Scientist: The target is Mini-ribonuclease 3: MEEEGLLYAAPGKDPRLMQPLVLAYIGDAVYELMIRQYLIAQPNQRVHHLHQEATSYVSAKSQAKALDIWTPLLDEEELDIVRRGRNAKSGSAPRNTDIVIYRLATGFECLIGYLYCARRFGRLRELMDLILGKPLAGEASGAGPQHVAEPDPASDQPSEGD

The starting nanobody is: QVQLQESGGGSVQPGGSLTLSCAASGYTSNTIGMGWFRQAPGKENEGVAAIVVLLGPTTYADSVKGRFTISRDNAKDTVYLRMNSLKPEDTAIYYCASLNIIPGERKYRYYWGQGTQVTVSS

This is the structural model for those sequences.
Amino acid sequence: MEEEGLLYAAPGKDPRLMQPLVLAYIGDAVYELMIRQYLIAQPNQRVHHLHQEATSYVSAKSQAKALDIWTPLLDEEELDIVRRGRNAKSGSAPRNTDIVIYRLATGFECLIGYLYCARRFGRLRELMDLILGKPLAGEASGAGPQHVAEPDPASDQPSEGD
Amino acid sequence: QVQLQESGGGSVQPGGSLTLSCAASGYTSNTIGMGWFRQAPGKENEGVAAIVVLLGPTTYADSVKGRFTISRDNAKDTVYLRMNSLKPEDTAIYYCASLNIIPGERKYRYYWGQGTQVTVSS
């Protein structure tokens, strides 16, 4: 497989075999990059505002909430990656952070690192769009109140493997 | 299933104000965000404003920025759309929408209210 699509260097190892804390290490940076890209697309680009907002999104508490939102949408592989990140031993939690929250945030970052290293950028975008509200920002244009039966499973699934 | 009930629509002169509300009930535990869409006669449905559960950021259509404000009462599963400086082009049926994760299906869906008419005319 070609190594194209990663910004700088490929990890040199199958992402499924990478240690969870290494995946969380890169996932931390990837998540912050995506959040900063989101924020600079917003009207208020004053630097202190950007910093305050980014800090809120990347906090362990916010990451744990974002993971809670994602969890019902994750398949078995993704859930396994999250569990490995949550269970990885890293010593003690950082100061001012509940150990449970810290481990949830590590699982969150582990998943992001995994998806990035596995080049599943479409999946990353889908998950990020969900917690940043993109589907409510007009993507449902032309849709209205519908009493029609639930869509059949073949018509509306997010693309997998893209 | 989520059920949405809008209220607060009506008729107003240009420059006037209205506040719409939308109360959500049913299975609200997996709500990702809520928002308002509108459909004017002969036009496609248009996103107006949205608020996201994670940290509460809001988005607005360019045509309503500075005039409309969305807010959410977290305790009551209710969102509001305060509409100021109303213009005739704001005339439409306004629909509340809720974006929810469907447990067990690994999908999300939109739930819609029945709509409330806003008419701005002199």
């Amino acid at each position: 497989m070609e190594e194209e699509g990663l910004l700088y260097a490929a990890p040199g190892k199958d992402p499924r075999l990478m240690q969870p804390l290494v995946l969380a290490y890169i996932g931390d940076a990837v998540y912050e990059l995506m959040i900063r890209q989101y924020l600079i697309a917003q009207p208020n680009q004053r630097v202190h505002h950007l910093h305050q907002e980014a800090t809120s999104y990347v906090s362990a508490k916010s990451q744990a909430k974002a993971l809670d939102i994602w969890t019902p949408l994750l398949d078995e592989e993704e859930l396994d990656i999250v569990r490995r990140g949550r269970n990885a031993k890293s010593g003690s939690a950082p100061r001012n952070t509940d150990i449970v929250i810290y481990r949830l945030a590590t699982g969150f970052e582990c998943l992001i690192g995994y998806l990035y290293c596995a080049r599943r950028f479409g999946r990353l975008r889908e998950l990020m769009d969900l917690i940043l509200g993109k589907p409510l920002a007009g993507e449902a244009s032309g849709a209205g109140p519908q009493h029609v039966a639930e869509p059949d499973p073949a018509s509306d699934q997010p693309s997998e493997g893209d | 299933q989520v059920q949405l009930q809008e209220s607060g629509g009506g008729s107003v002169q240009p420059g006037g104000s209205l506040t719409l509300s939308c109360a959500a009930s049913g299975y609200t535990s997996n709500t990702i965000g809520m928002g308002w869409f509108r459909q004017a006669p002969g036009k496609e449905n248009e996103g107006v404003a949205a608020i996201v559960v994670l940290l509460g950021p809001t988005t607005y259509a360019d045509s309503v920025k500075g005039r409309f404000t969305i807010s959410r009462d977290n305790a009551k599963d209710t969102v509001y759309l305060r509409m100021n400086s109303l213009k005739p082009e704001d005339t439409a049926i306004y629909y509340c929408a809720s974006l929810n994760i469907i447990p067990g299906e690994r999908k999300y869906r939109y739930y819609w209210g029945q709509g409330t008419q806003v008419t701005v005319s002199s």

Colleague: Every structure and binding outcome here is computed, and none has been tested by experiment.

Scientist: Numbering each chain sequentially, take R106I with K107M in the binder's CDR3. R106 rests against target L73 and D75, while K107 only grazes L73. What do these mutations do to target engagement?

Colleague: Probably weaker engagement. Both new residues merely brush L73, although binder I101 gains target L130. Losing arginine's reach toward the acidic D75 may matter, but the two mutations can't be separated. The starting design remains the parent.

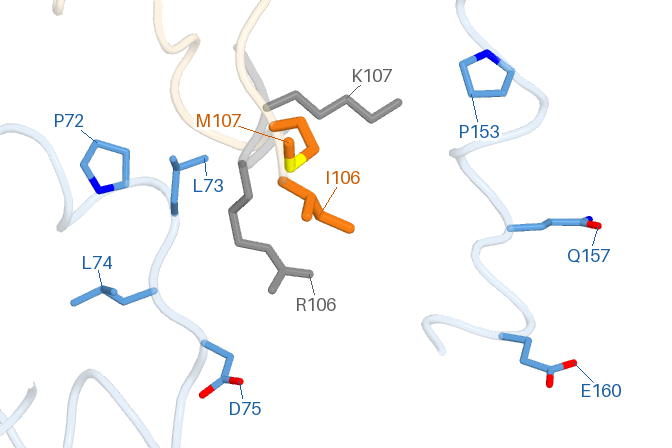
R106I and K107M near target L73 and D75, with old side chains gray, new ones orange and target residues blue. These views use one predicted model apiece and draw its polar contacts as dashes; only those that persist from model to model count as bonds in the text.

Scientist: In CDR2, A50 touches target L136, and L54 lies against target K65 and I131. How would you describe the impact of A50Y with L54K on binding?

Colleague: Positive, most likely. Y50 spreads across target G133, P135 and L136, and K54 forms a salt bridge with target D68. The pose shifts, and binder L55 takes over K65 and I131. Either the broader packing or the charge pair could be responsible. This candidate becomes the parent.

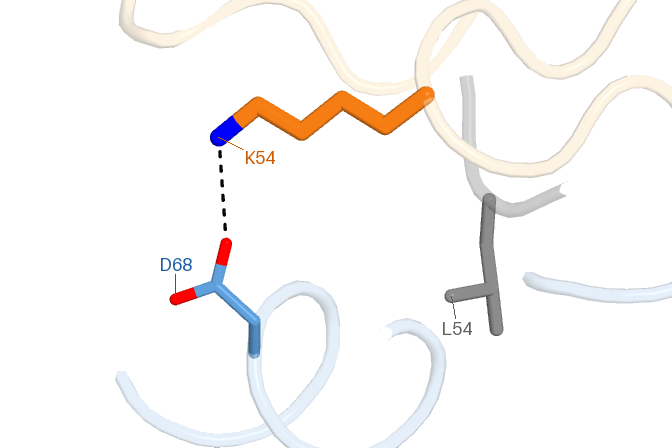
L54K beside target D68, with the old binder laid onto the new pose.

Scientist: Y50 covers target G133, P135 and L136, and R109 hardly reaches target P151. Does the Y50L, R109Y variant hold on more tightly?

Colleague: Seemingly not; its predicted grip loosens greatly. No reliable pose emerges, so there are no contacts to interpret and neither mutation can be singled out. The parent stays.

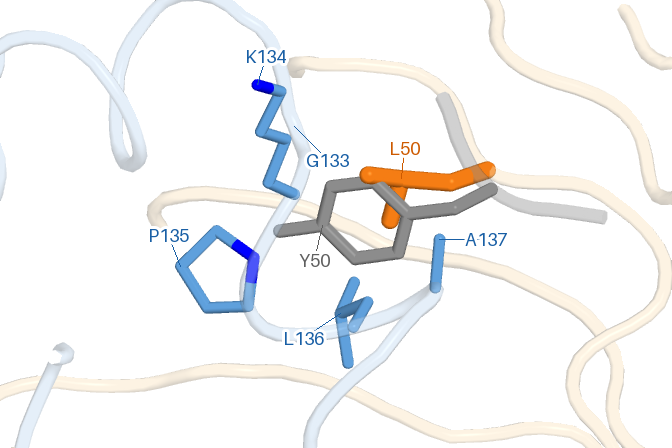
Y50L with target G133, P135 and L136.

Scientist: Binder I102 and R109 only skim target Q157 and P151, respectively. Predict the consequence of I102R with R109L.

Colleague: Probably weaker engagement. The pose moves, R102 grazes target E150, and L109 finds no lasting partner. With so little contact before or after, the cause is unclear. Neither mutation is kept.

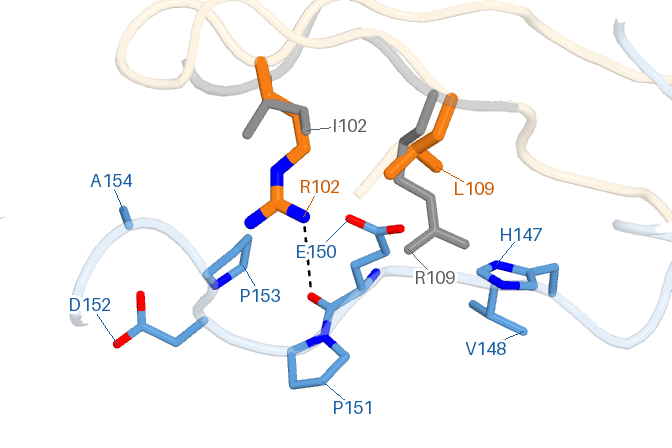
I102R and R109L near target E150 and P151.

Scientist: Binder Y108 lies on target L73 and L130 and hydrogen-bonds to target E126. What is the impact of Y108W?

Colleague: Negative, most likely. Tryptophan touches all three but makes no hydrogen bond, and the pose shifts, taking binder T59 off target G133. The larger ring may fit this spot less comfortably. We keep tyrosine.

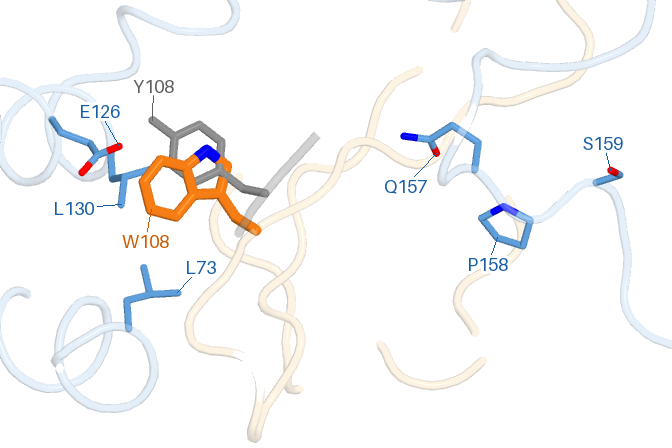
Y108W among target L73, E126 and L130.

Scientist: K107 brushes target L73, while Y110 touches target A140 and hydrogen-bonds to the backbone of target P135. Does the K107N, Y110R variant bind more tightly?

Colleague: Seemingly not; its modelled grip loosens. N107 remains marginal, and R110 keeps the backbone bond while leaning on target L136. However, the pose shifts: binder T59 leaves L136, and Y108 loses its bond to target E126. Those indirect losses may be the cost, and the parent stands.

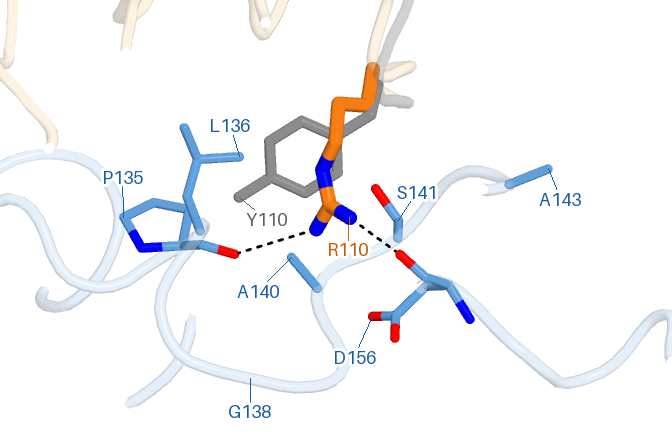
Y110R near target P135, L136 and A140.

Scientist: Binder P57 sits against target Y57 and L132, and R106 against target L73 and D75. Predict the consequence of P57G with R106G.

Colleague: Probably weaker engagement. G57 only skims target Y57, G106 only skims target P72 and L73, and other contacts slip as the pose changes. Glycine removes packing surface and makes loops more flexible, either of which could hurt. Both mutations are dropped.

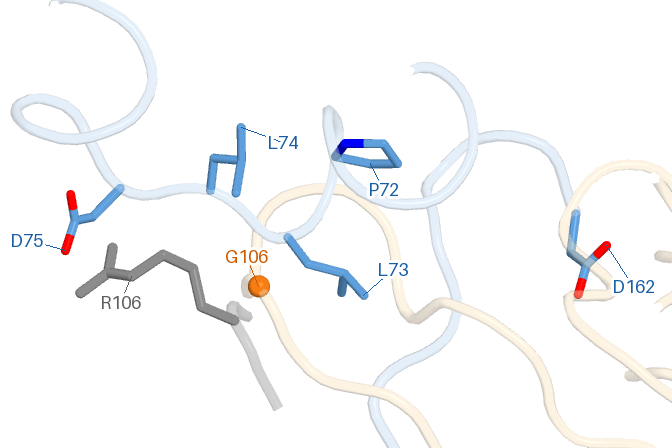
R106G beside target P72, L73 and D75.

Scientist: And P57W alone, replacing that same proline against target Y57 and L132? How does it affect binding?

Colleague: Positively, most likely. W57 keeps both partners and adds target S62 and I131, while binder K54 settles against target D68. The broad ring appears to cover a largely hydrophobic patch that proline only partly reaches, outweighing the loss of binder Y110's backbone hydrogen bond. This is the new parent.

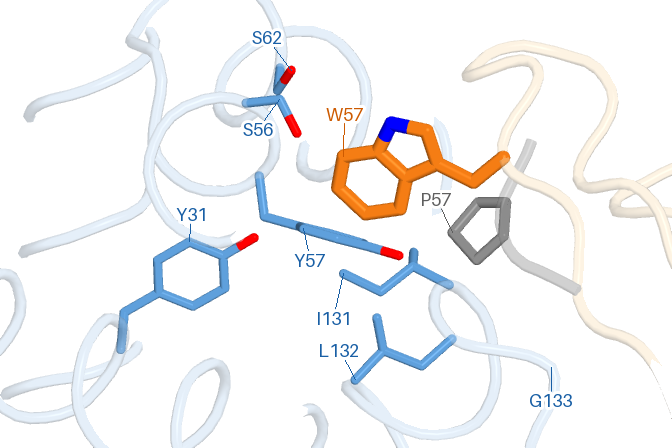
P57W among target Y57, S62, I131 and L132.

Scientist: K107 still grazes target L73, and R109 now touches target D152. Does the K107H, R109S variant hold on more tightly?

Colleague: Seemingly not; its predicted grip stays similar. H107 grazes L73 too, and S109 has no stable contact. That suggests neither original side chain contributes much here. The parent is unchanged.

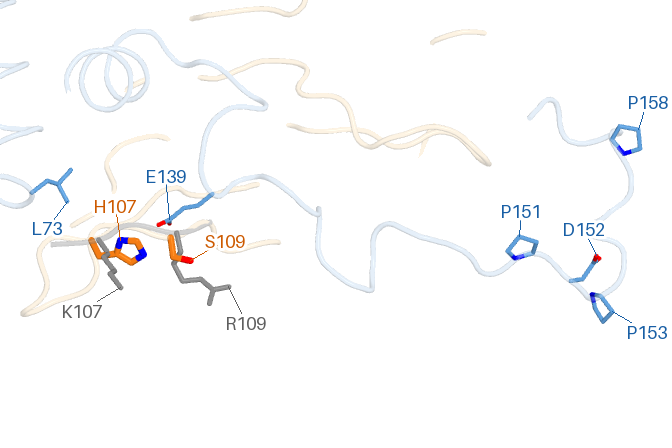
K107H and R109S near target L73 and D152.

Scientist: K54 pairs with target D68 and touches target I69. Y108 contacts target L73 and L130 and hydrogen-bonds to E126. Predict the consequence of K54S with Y108E.

Colleague: Probably much weaker engagement. S54 loses the salt bridge and just brushes target K65 and I69. E108 retains only L130 and sits near the like charge of target D162, in a shifted pose. Both changes plausibly suit this acidic target poorly, though their shares are unknown. Neither goes forward.

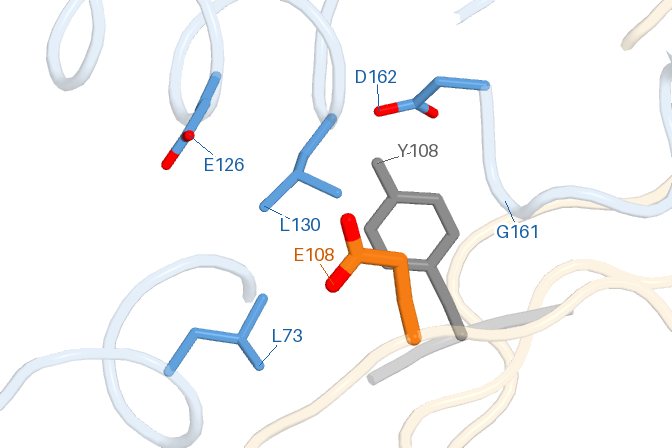
Y108E with target L73, E126, L130 and D162.

Scientist: G33, in CDR1, has no consistent contact, and Y50 lies on target G133 and L136. How would you describe the impact of G33M with Y50A?

Colleague: Positive, most likely. M33 reaches target L130, G133, P135 and L136, while A50 still touches both of tyrosine's partners. The pose adjusts, bringing binder A97 onto L136 and L99 onto P135, although Y108's hydrogen bond goes. Methionine seems to fill a nonpolar gap, perhaps using room that alanine frees. The pair enters the parent together.

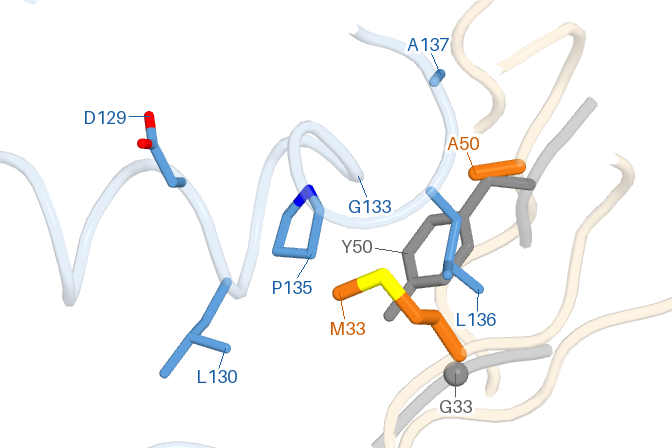
G33M and Y50A against target L130, G133, P135 and L136.

Scientist: Y108 now just rests on target L73 and L130. Does the Y108T variant hold on more tightly?

Colleague: Seemingly not; its computed grip stays similar. Threonine keeps L73 and gives up L130. With the hydrogen bond already gone and binder M33 also covering L130, the ring may be dispensable in this parent. Still, nothing is gained, so Y108 stays.

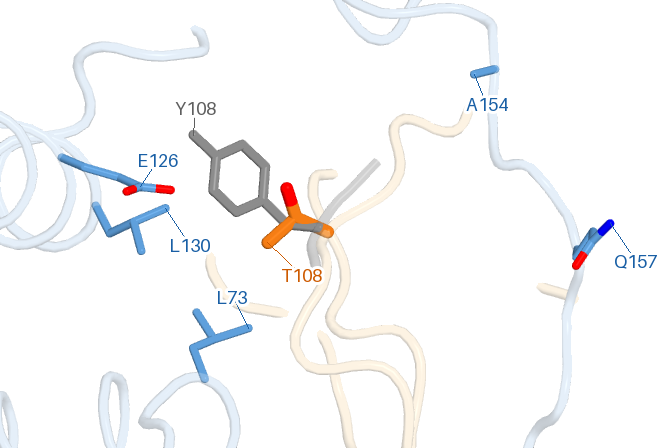
Y108T near target L73 and L130.

Scientist: Binder L55 nestles among target S62, K65, I69 and I131. Predict the consequence of L55R.

Colleague: Probably far weaker engagement. In an altered pose, R55 touches target L104 and forms a salt bridge with target D68, but also approaches the positive target R86. Binder K54 loses its own bridge to D68. So arginine apparently abandons a snug nonpolar contact only to take over an existing charge pair. Leucine stays.

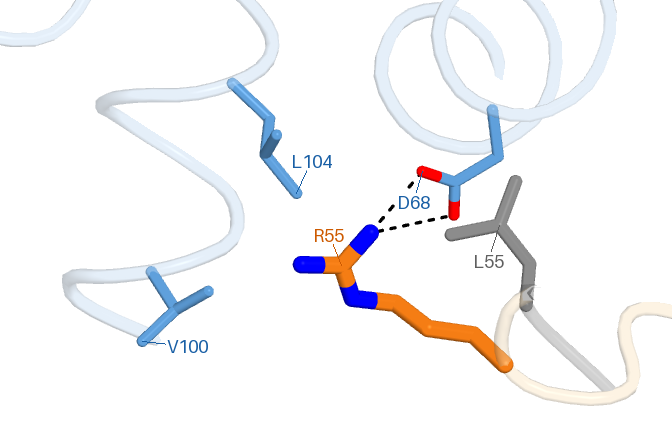
L55R near target D68 and L104, with the old binder laid onto the new pose.

Scientist: V52 touches target I131, and K54 contacts target I69 and pairs with D68. What is the impact of V52W with K54D?

Colleague: Strongly negative, most likely. W52 reaches target I69, L130, I131 and P135, but the pose shifts and binder M33 loses L130, G133 and L136. D54 only grazes target K65, and the salt bridge is gone. Crowding by tryptophan and the charge reversal are both plausible causes. The parent stays.

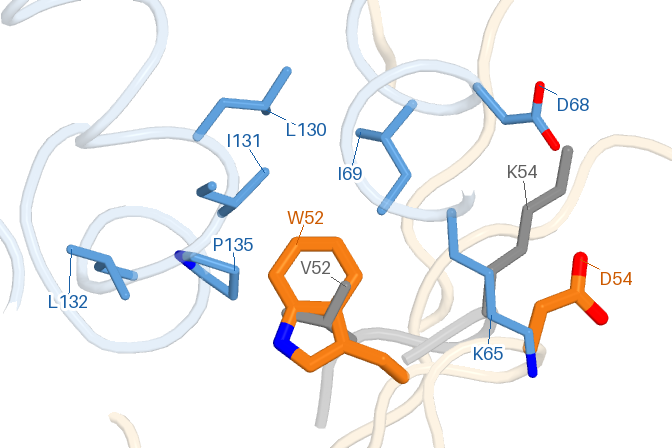
V52W and K54D with target K65, D68, I69, L130 and I131.

Scientist: M33 spans target L130, G133, P135 and L136, and A97 also touches L136. Does the M33D, A97L variant bind more tightly?

Colleague: Seemingly not; its predicted grip loosens sharply. Both new residues touch only L136. Binder T59 loses a hydrogen bond to the backbone of target L132, and L99 leaves P135, though Y108 regains its bond to target E126. A short, charged aspartate is probably a poor substitute on this nonpolar surface, but leucine's bulk may contribute. Neither is kept.

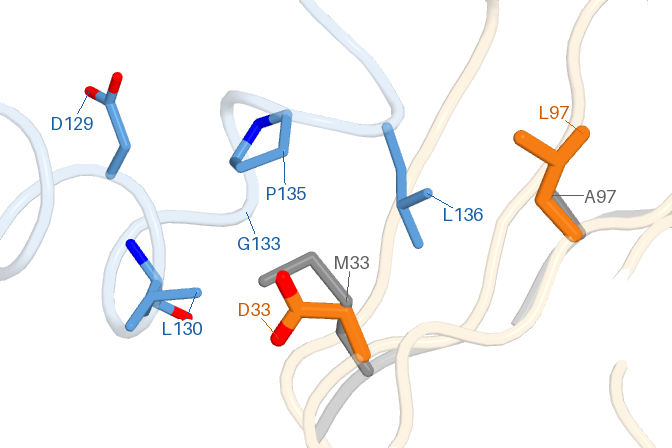
M33D and A97L near target L130, G133, P135 and L136.

Scientist: Y108 lies on target L73 and L130, and R109 on target P151. Predict the consequence of Y108R with R109S.

Colleague: Probably weaker engagement. R108 keeps only L73, and S109 has no lasting contact. R109S looks harmless in the earlier candidate with K107H, which casts suspicion on R108. Yet threonine also loses L130 without penalty, so contacts alone don't explain it. The parent stands.

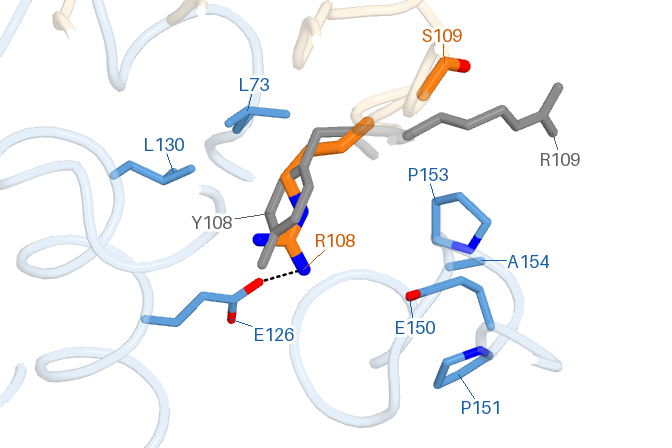
Y108R and R109S near target L73, L130 and P151.

Scientist: R106 touches target L73 and D75 and hydrogen-bonds to the backbone of target L74, while R109 touches P151. How would you describe the impact of R106I with R109K?

Colleague: Negligible, most likely. I106 lies against all three of arginine's partners without the hydrogen bond, and K109 has no stable contact. Isoleucine packs more fully here than in the first candidate, which may explain why it is tolerated. The parent is retained.

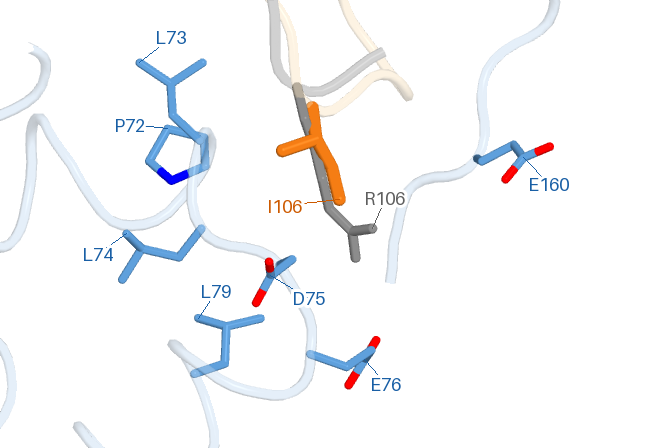
R106I against target L73, L74 and D75.

Scientist: Which design comes out best overall?

Colleague: The one carrying G33M, L54K and P57W, with position 50 back at alanine. It is predicted to bind far better than the start, with a confidently modelled interface: QVQLQESGGGSVQPGGSLTLSCAASGYTSNTIMMGWFRQAPGKENEGVAAIVVKLGWTTYADSVKGRFTISRDNAKDTVYLRMNSLKPEDTAIYYCASLNIIPGERKYRYYWGQGTQVTVSS

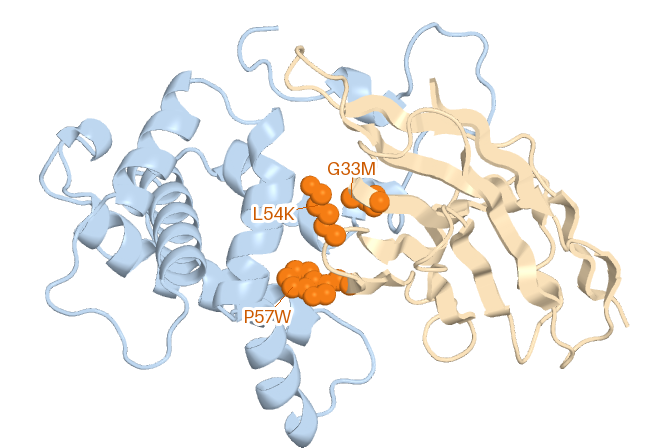
The final complex, with the target pale blue, the binder pale orange and side chains that differ from the start as orange spheres.

Scientist: So what does this target want from a binder?

Colleague: The predictions favor nonpolar coverage of the target stretch from L130 to L136. A flexible hydrophobic side chain at binder position 33, paired with a small one at 50, covers it, supported by F37, V52, A97, L99 and Y110. A large aromatic at 57 spans target Y57, I131 and L132, and leucine at 55 fits between target I69 and I131. A positive residue at 54 pairs with target D68; both candidates that replace that lysine fare far worse, though each carries another mutation.

Around target L73, binder positions 106 and 108 seem to accept some substitutions, depending on the parent, while 107 and 109 offer little contact. The predictions argue against arginine at 55 and tryptophan at 108. Less certainly, since these come in pairs, they disfavor acids at 33, 54 or 108, bulk at 52, and glycine at 57 or 106. An added contact or salt bridge appears to help only when it leaves the central packing intact.